User: The target is the regulatory protein VirG from Alphaproteobacteria.

Target sequence: MPDPATNAPEHILVIDDDRDIREDLRAYLTENGYRVSTAENAPAARRGIHSEEPDLILLDVMMPGEDGISLCRSIVRLTSIPIVFISARTDEIDRIVGLEVGADDYVCKPFNPRELLARVRSVLRRSNGNNREMTPEKTRYFEFDRWTLDTAKRCLTRDDGVIVSLSSGEFQLLMIFIARPQIVMSRERIVELSHAEGADVFDRSVDSQVSRFRKKIERDPKNPDIIQTVWGGGYVFAADVKKL

Starting minibinder: SKEMREASERALDYVYNLQKQLDRMEAEDPNAKNDPRYIAIDDRADEVVEAYHRVRAAHESGSGSYSIADFYKHLQ

Predicted structure:
Amino acid sequence: MPDPATNAPEHILVIDDDRDIREDLRAYLTENGYRVSTAENAPAARRGIHSEEPDLILLDVMMPGEDGISLCRSIVRLTSIPIVFISARTDEIDRIVGLEVGADDYVCKPFNPRELLARVRSVLRRSNGNNREMTPEKTRYFEFDRWTLDTAKRCLTRDDGVIVSLSSGEFQLLMIFIARPQIVMSRERIVELSHAEGADVFDRSVDSQVSRFRKKIERDPKNPDIIQTVWGGGYVFAADVKKL
Amino acid sequence: SKEMREASERALDYVYNLQKQLDRMEAEDPNAKNDPRYIAIDDRADEVVEAYHRVRAAHESGSGSYSIADFYKHLQ
Repeated sequence: MPDPATNAPEHILVIDDDRDIREDLRAYLTENGYRVSTAENAPAARRGIHSEEPDLILLDVMMPGEDGISLCRSIVRLTSIPIVFISARTDEIDRIVGLEVGADDYVCKPFNPRELLARVRSVLRRSNGNNREMTPEKTRYFEFDRWTLDTAKRCLTRDDGVIVSLSSGEFQLLMIFIARPQIVMSRERIVELSHAEGADVFDRSVDSQVSRFRKKIERDPKNPDIIQTVWGGGYVFAADVKKL
Repeated sequence: SKEMREASERALDYVYNLQKQLDRMEAEDPNAKNDPRYIAIDDRADEVVEAYHRVRAAHESGSGSYSIADFYKHLQ
């Protein structure tokens, strides 16, 4: 759903080498109120990402001569633009989920257009910070450990000035944790809380999502201090949280 | 700004090429993440991301404390 408070439609970049897929998605998404750009390969995608500044990327896993997984990982490292993978095979999706790629959702070809649209809307809603049930307060900045979270920009700034962008899934996971510091949450509880936001924001495993997030925030992800595993209980956000 | 967009594109190109190396190493060796070469490439990718966000923050604030030229030197 485009933001009704603006006259500019939300922008989706479609990256797929198949011309028919690109044009079908352009037509469908445009009909449903989005501005759409397309890219047939990774160089065109990289130009499109920065010249067009998309709000969401639909990315084909299987592009000839390109590595869609590596492209996704690089975008996740550098930006906070949410990514939905498009894959021809379900076994590719299961493998991608297990690789800690950082994508926000996945769709299998041939896809149901209504399902695709629903997933795009869900991911965009989460990206725009429409999670009213997780944080009833309108606090923009939170501090924990050595980090300051900017909820508007969805980035973390370390106490030495290092800035880290968060994917939509990483941001939502962090918001779940910082709303409930020092409270042990089971994997099932974390999934329930993500669903309360009206979205399937996590990929297939909370463990995989936590692992990716630890790589960004922990001094040593193999010996985490901030997000700790509680054997038999799930996870706990062990740092104190200060609202600014 | 056109200069900031060009810096962004170069940052993404740089990180993408490093990420391809990391992913290829993982595909070839299940113990790749413990390889000193892997760790160095991964650290380098993080350094480039950090430098990019630093120049972007400086550009957005207008401070000039870290320039696009400084960022490009970092890519070498």

Expert: All structures here are modelled, and every effect on binding is predicted from those models rather than measured.

User: What happens with tyrosine in place of Glu9 and tryptophan in place of Tyr16, in the binder's first helix?

Expert: Predicted binding is much weaker, so the starting design remains the template. Glu9 lies against the target's Arg47 and His50, while Tyr16 touches its Arg46, Ser70 and Leu71 and hydrogen-bonds to its Glu66. The variant has no reliable pose; either larger ring may fit poorly.

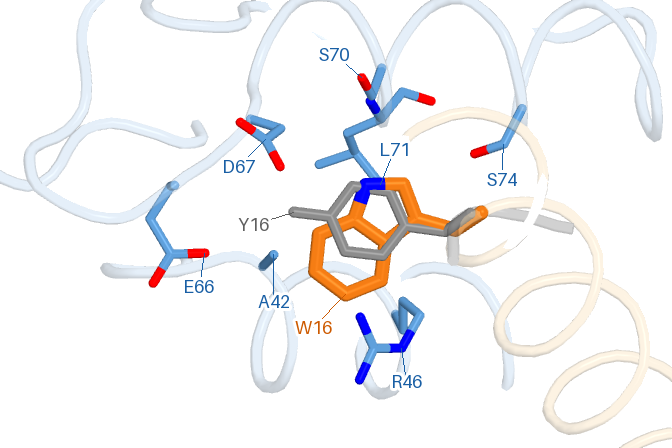
Tryptophan in place of Tyr16 near the target's Glu66, Ser70 and Leu71, with the old side chain gray, the new one orange and target residues blue. In every panel, a dashed line is a polar contact in that particular model; the description keeps to bonds found in a majority of the models.

User: And tyrosine in place of Ala45, in the second helix?

Expert: This is expected to be a far weaker binder and is dropped. Ala45 only grazes the target's Arg77. With tyrosine the model finds no dependable placement, perhaps for lack of room.

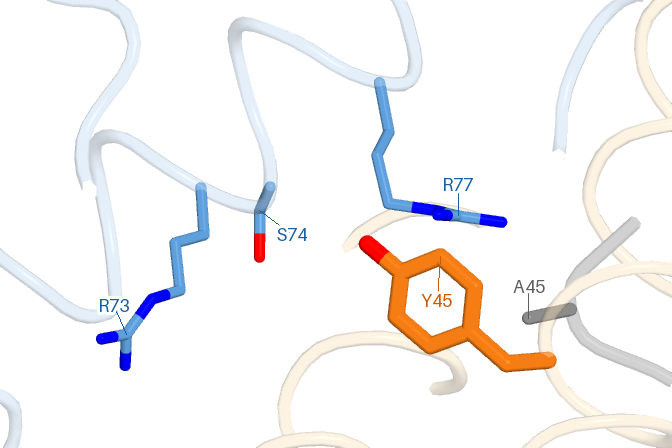
Tyrosine in place of Ala45, beside the target's Arg73, Ser74 and Arg77.

User: What about alanine in place of Leu12 and lysine in place of Glu26?

Expert: The pair is predicted to impair binding severely, and the template stays. Leu12 nestles among the target's Arg46, His50, Ser74, Ile75 and Leu78, a patch alanine probably cannot fill. Lysine also reverses a charge near the target's Arg73. The new pose is uncertain, and neither mutation can be singled out.

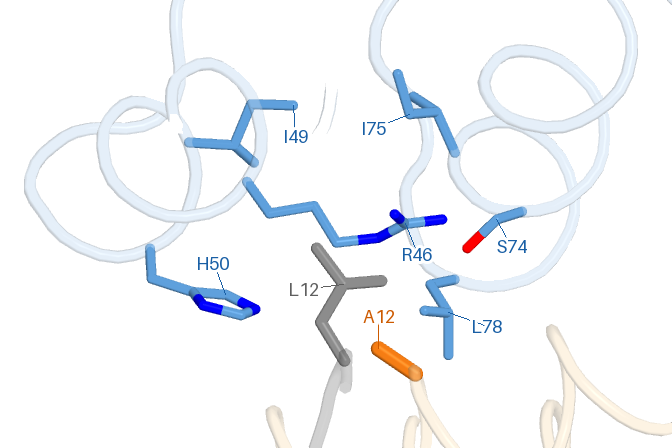
Alanine in place of Leu12, with the target's His50, Ile75 and Leu78.

User: Glycine in place of Ser8?

Expert: Predicted binding is stronger, and this becomes the template. Position 8 keeps its backbone hydrogen bond to the target's His50 but stops packing against it, while the binder's Lys20 gains contact with the target's Asp67. Removing the side chain may let the first helix settle better.

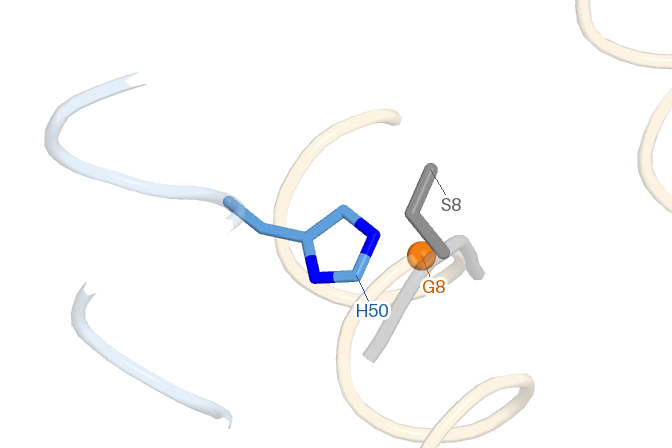
Glycine in place of Ser8, next to the target's His50.

User: Glycine in place of Ala11, with lysine in place of Glu26?

Expert: These are expected to reduce affinity sharply, so neither is kept. Glycine lacks the methyl group that rests on the target's Leu78, and Lys26 brings a positive charge near its Arg73, which probably repels it. The binder's Lys20 also loses its contact with the target's Asp67.

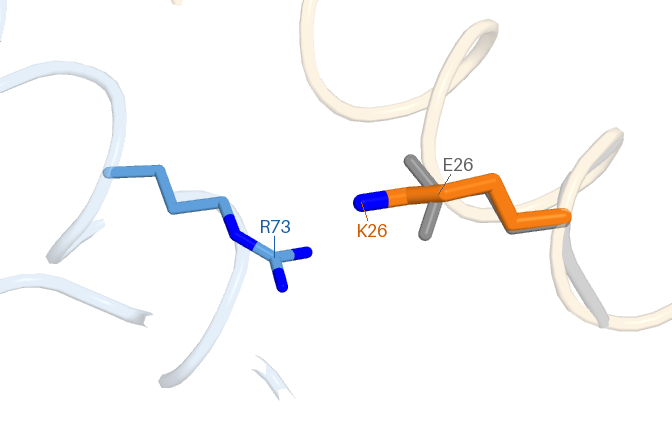
Lysine in place of Glu26 near the target's Arg73, with the old binder laid onto the new pose.

User: Glutamate in place of Ala11 and lysine in place of Tyr16?

Expert: Predicted binding is far weaker, leaving the template unchanged. There is no trustworthy pose to inspect. Plausibly, a charge suits the target's nonpolar Leu78 less than Ala11 does, and flexible lysine cannot reproduce the packing of Tyr16's ring on the target's Leu71.

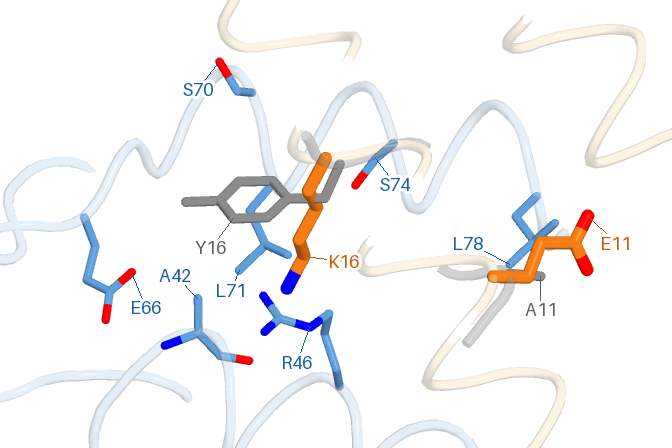
Lysine in place of Tyr16 and glutamate in place of Ala11, laid onto the earlier pose near the target's Glu66, Leu71 and Leu78.

User: How does glutamine in place of Asp42 fare?

Expert: It is predicted to impair binding and is set aside. Asp42, in the second helix, holds the target's Arg77 through a salt bridge and a backbone hydrogen bond. Neutral glutamine makes neither, suggesting that the negative charge matters.

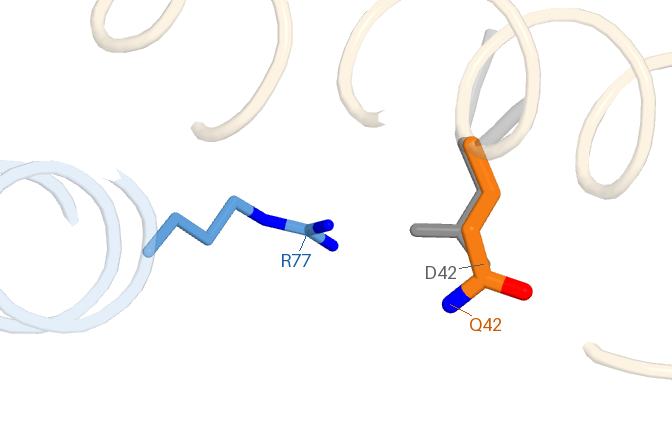
Glutamine in place of Asp42, beside the target's Arg77.

User: Leucine in place of Gly8 and methionine in place of Leu12?

Expert: The variant is expected to be a much weaker binder and is discarded. Position 8 loses its hydrogen bond to the target's His50, and methionine misses the target's His50, Ser74 and Ile75, which Leu12 reaches. The backbones of binder residues 5 and 6 now bond to that histidine, hinting that the helix has shifted.

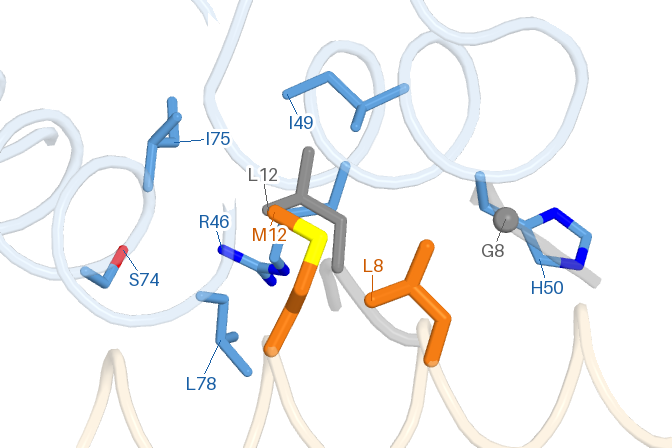
Methionine in place of Leu12 and leucine in place of Gly8, with the target's His50, Ile75 and Leu78.

User: Alanine in place of Glu3 and glutamine in place of Arg5?

Expert: Together they are expected to enhance affinity, and both enter the template. Position 3 has no lasting target contact either way. Arg5 touches the target's His50 and Ser51, whereas glutamine touches only the serine. These contacts do not explain the gain.

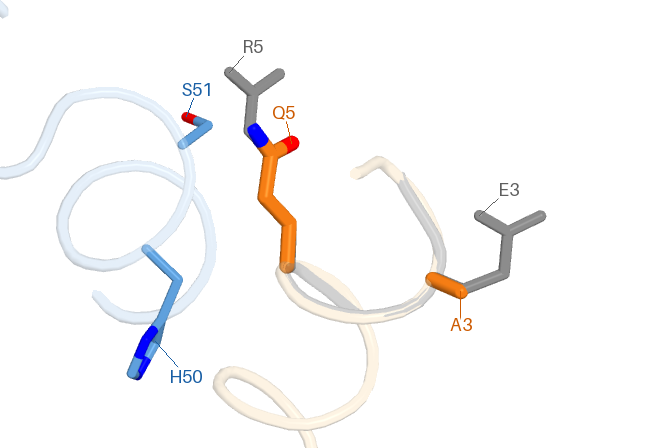
Glutamine in place of Arg5 and alanine in place of Glu3, with the target's His50 and Ser51 and the old binder laid onto the new pose.

User: Phenylalanine in place of Tyr16 and asparagine in place of Tyr52?

Expert: Predicted binding is weaker, so both tyrosines stay. Phenylalanine still packs against the target's Ala42, Ser70 and Leu71, but without the hydroxyl it loses hydrogen bonds to the target's Glu66 and Asp67 backbone. Asn52 still touches the target's Leu78, though its small polar side chain may share the blame.

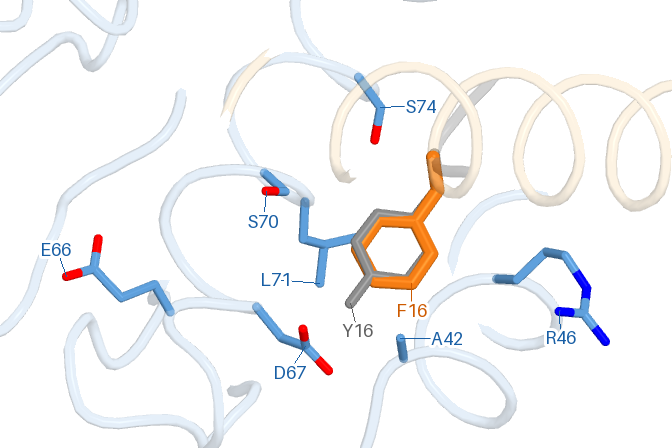
Phenylalanine in place of Tyr16, near the target's Glu66, Asp67 and Leu71.

User: Arginine in place of Lys20 and serine in place of Asp42?

Expert: This combination is expected to reduce affinity and is not adopted. Serine preserves the backbone hydrogen bond to the target's Arg77 but gives up Asp42's salt bridges to that residue and the target's Lys215, again pointing to charge. Arginine at 20 keeps contact with the target's Ser70 but loses its Asp67.

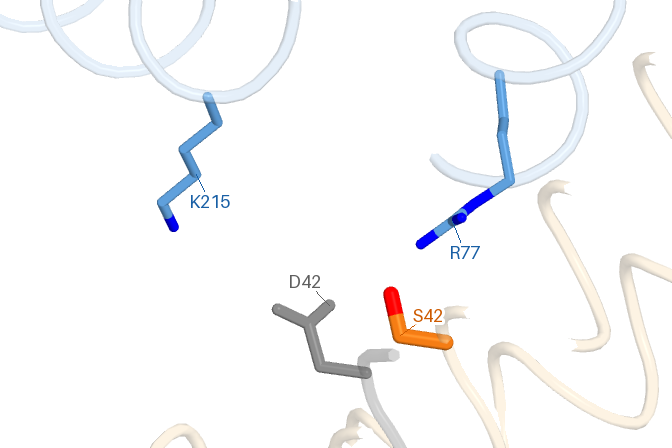
Serine in place of Asp42, with the target's Arg77 and Lys215.

User: Isoleucine in place of Leu12?

Expert: It is predicted to impair binding, so leucine remains. Isoleucine keeps most of the contacts but misses the target's Ser74, and the binder's Tyr16 loses its hydrogen bond to the target's Glu66. The two residues are equal in size and similarly hydrophobic, so shape appears to matter.

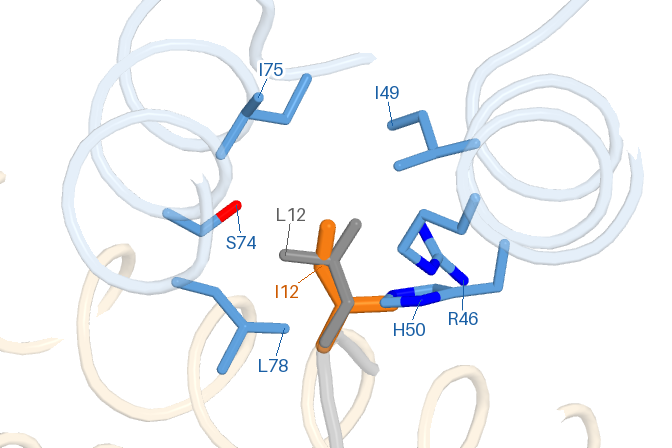
Isoleucine in place of Leu12, among the target's Ser74, Ile75 and Leu78.

User: Valine in place of Ala45 and asparagine in place of His53?

Expert: Predicted binding is much weaker, and the template holds. His53, in the second helix, hydrogen-bonds to the backbones of the target's Leu78 and Ile163 and lies along its strand from Ile163 to Ser165. Asparagine may fall short there, or valine may crowd position 45; with no reliable pose, both remain guesses.

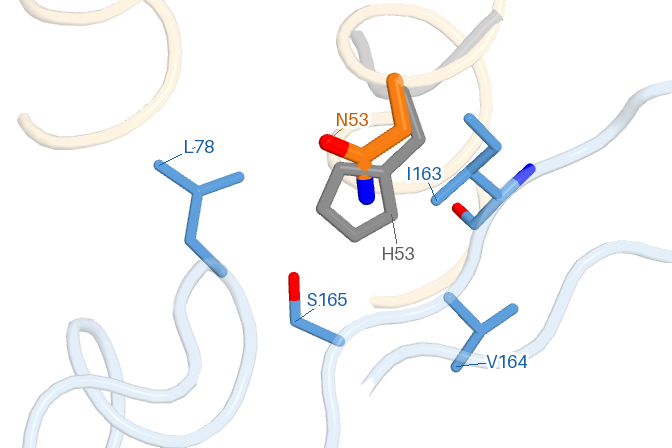
Asparagine in place of His53, laid onto the earlier pose beside the target's Leu78, Ile163, Val164 and Ser165.

User: Arginine in place of Lys2 and glutamate in place of Asp13?

Expert: This variant is expected to be a stronger binder and takes over as the template. Position 2 makes no persistent target contact before or after. Glutamate retains aspartate's packing and salt bridge with the target's Arg46. Its extra reach might help, but the contacts show no clear cause.

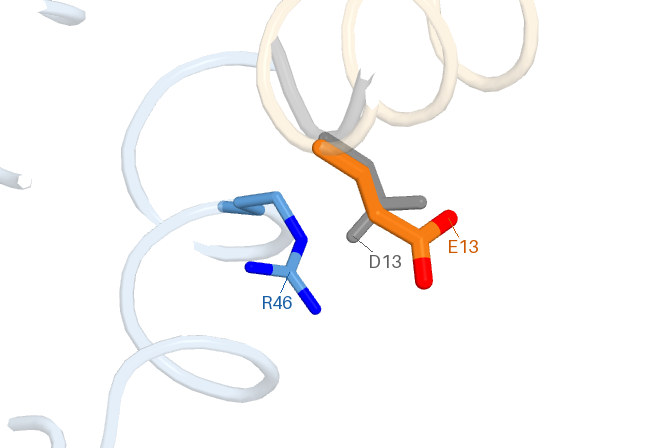
Glutamate in place of Asp13, next to the target's Arg46.

User: Aspartate in place of Glu9 and asparagine in place of Tyr16?

Expert: These are predicted to impair binding greatly, and neither is carried forward. Glu9 spans the target's Arg46, Arg47 and His50, while Tyr16 supplies both ring packing and hydrogen bonds. The shorter replacements may not reach their partners, although the pose is too uncertain to tell.

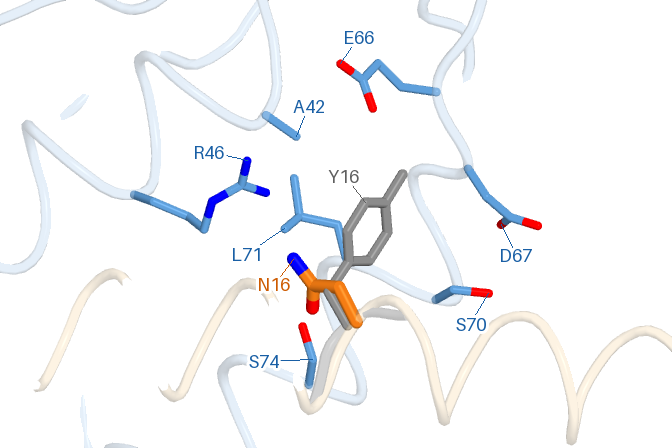
Asparagine in place of Tyr16, laid onto the earlier pose near the target's Glu66, Asp67 and Leu71.

User: Threonine in place of Ser67?

Expert: Predicted binding is essentially unchanged, and the template keeps serine. This binder loop position has no steady contact with the target in either form.

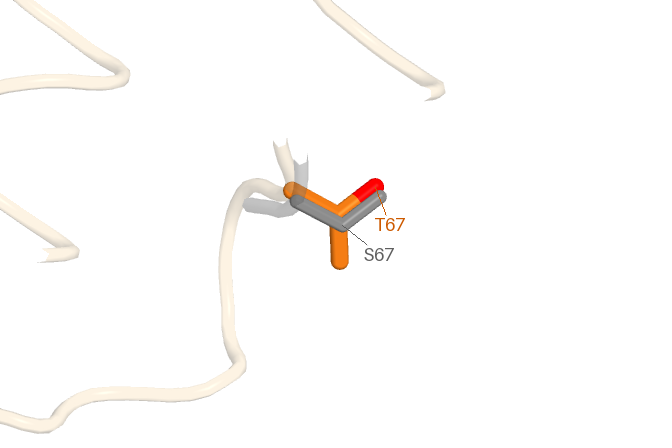
Threonine in place of Ser67, with no target residue close enough to draw.

User: Methionine in place of Val15 and asparagine in place of Gln19?

Expert: The pair is expected to reduce affinity greatly and is dropped. Val15 rests on the target's Ser74 and Arg77; Gln19 touches its Ser70 and Arg73 and hydrogen-bonds to its Arg77. No convincing pose emerges, possibly because methionine is too long or asparagine too short.

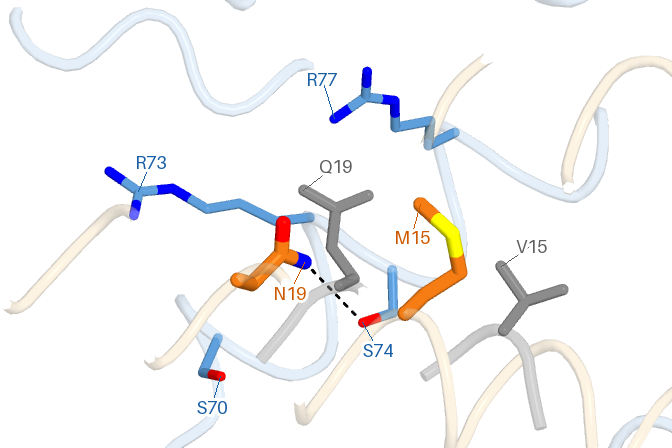
Asparagine in place of Gln19 and methionine in place of Val15, with the target's Ser70, Arg73, Ser74 and Arg77.

User: Which design is best overall, and what does this target want?

Expert: The best carries Arg2, Ala3, Gln5, Gly8 and Glu13. Its predicted binding is much stronger than the starting design's, and its interface is modelled with confidence.

Final sequence: SRAMQEAGERALEYVYNLQKQLDRMEAEDPNAKNDPRYIAIDDRADEVVEAYHRVRAAHESGSGSYSIADFYKHLQ

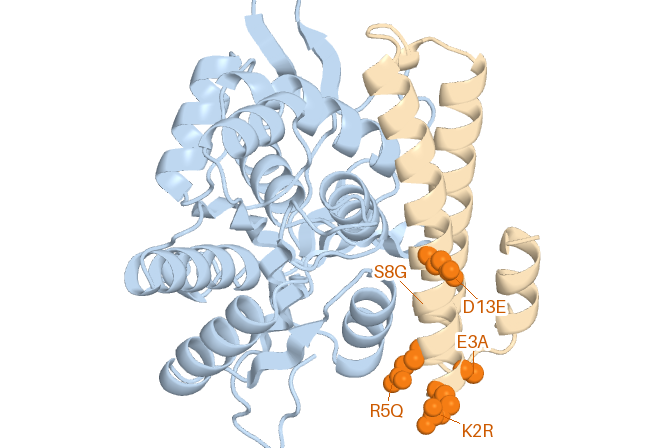
The final complex, with the target pale blue, the binder pale orange and side chains that differ from the start as orange spheres.

The predictions favor a closely fitted nonpolar center: the binder's Leu12 against the target's Ser74, Ile75 and Leu78, flanked by Ala11, Val15, Val49 and Tyr52. They favor glycine at binder position 8, its backbone bonded to the target's His50, and tyrosine at 16, offering both a ring and a hydroxyl. The binder's Gln19 and His53 add hydrogen bonds.

Around this center, the models favor acidic residues facing the target's positive charges: Glu9 and Glu13 by its Arg46, Asp23 and Glu26 by its Arg73, and Asp42 and Asp46 by its Arg77 and Lys215.

They argue against neutralizing Asp42, reshaping Leu12 or putting bulk at binder position 45. Lysine at 26 and replacements at 9, 11, 15, 16, 19, 20, 52 and 53 also look unfavorable, though that evidence comes only from paired mutations.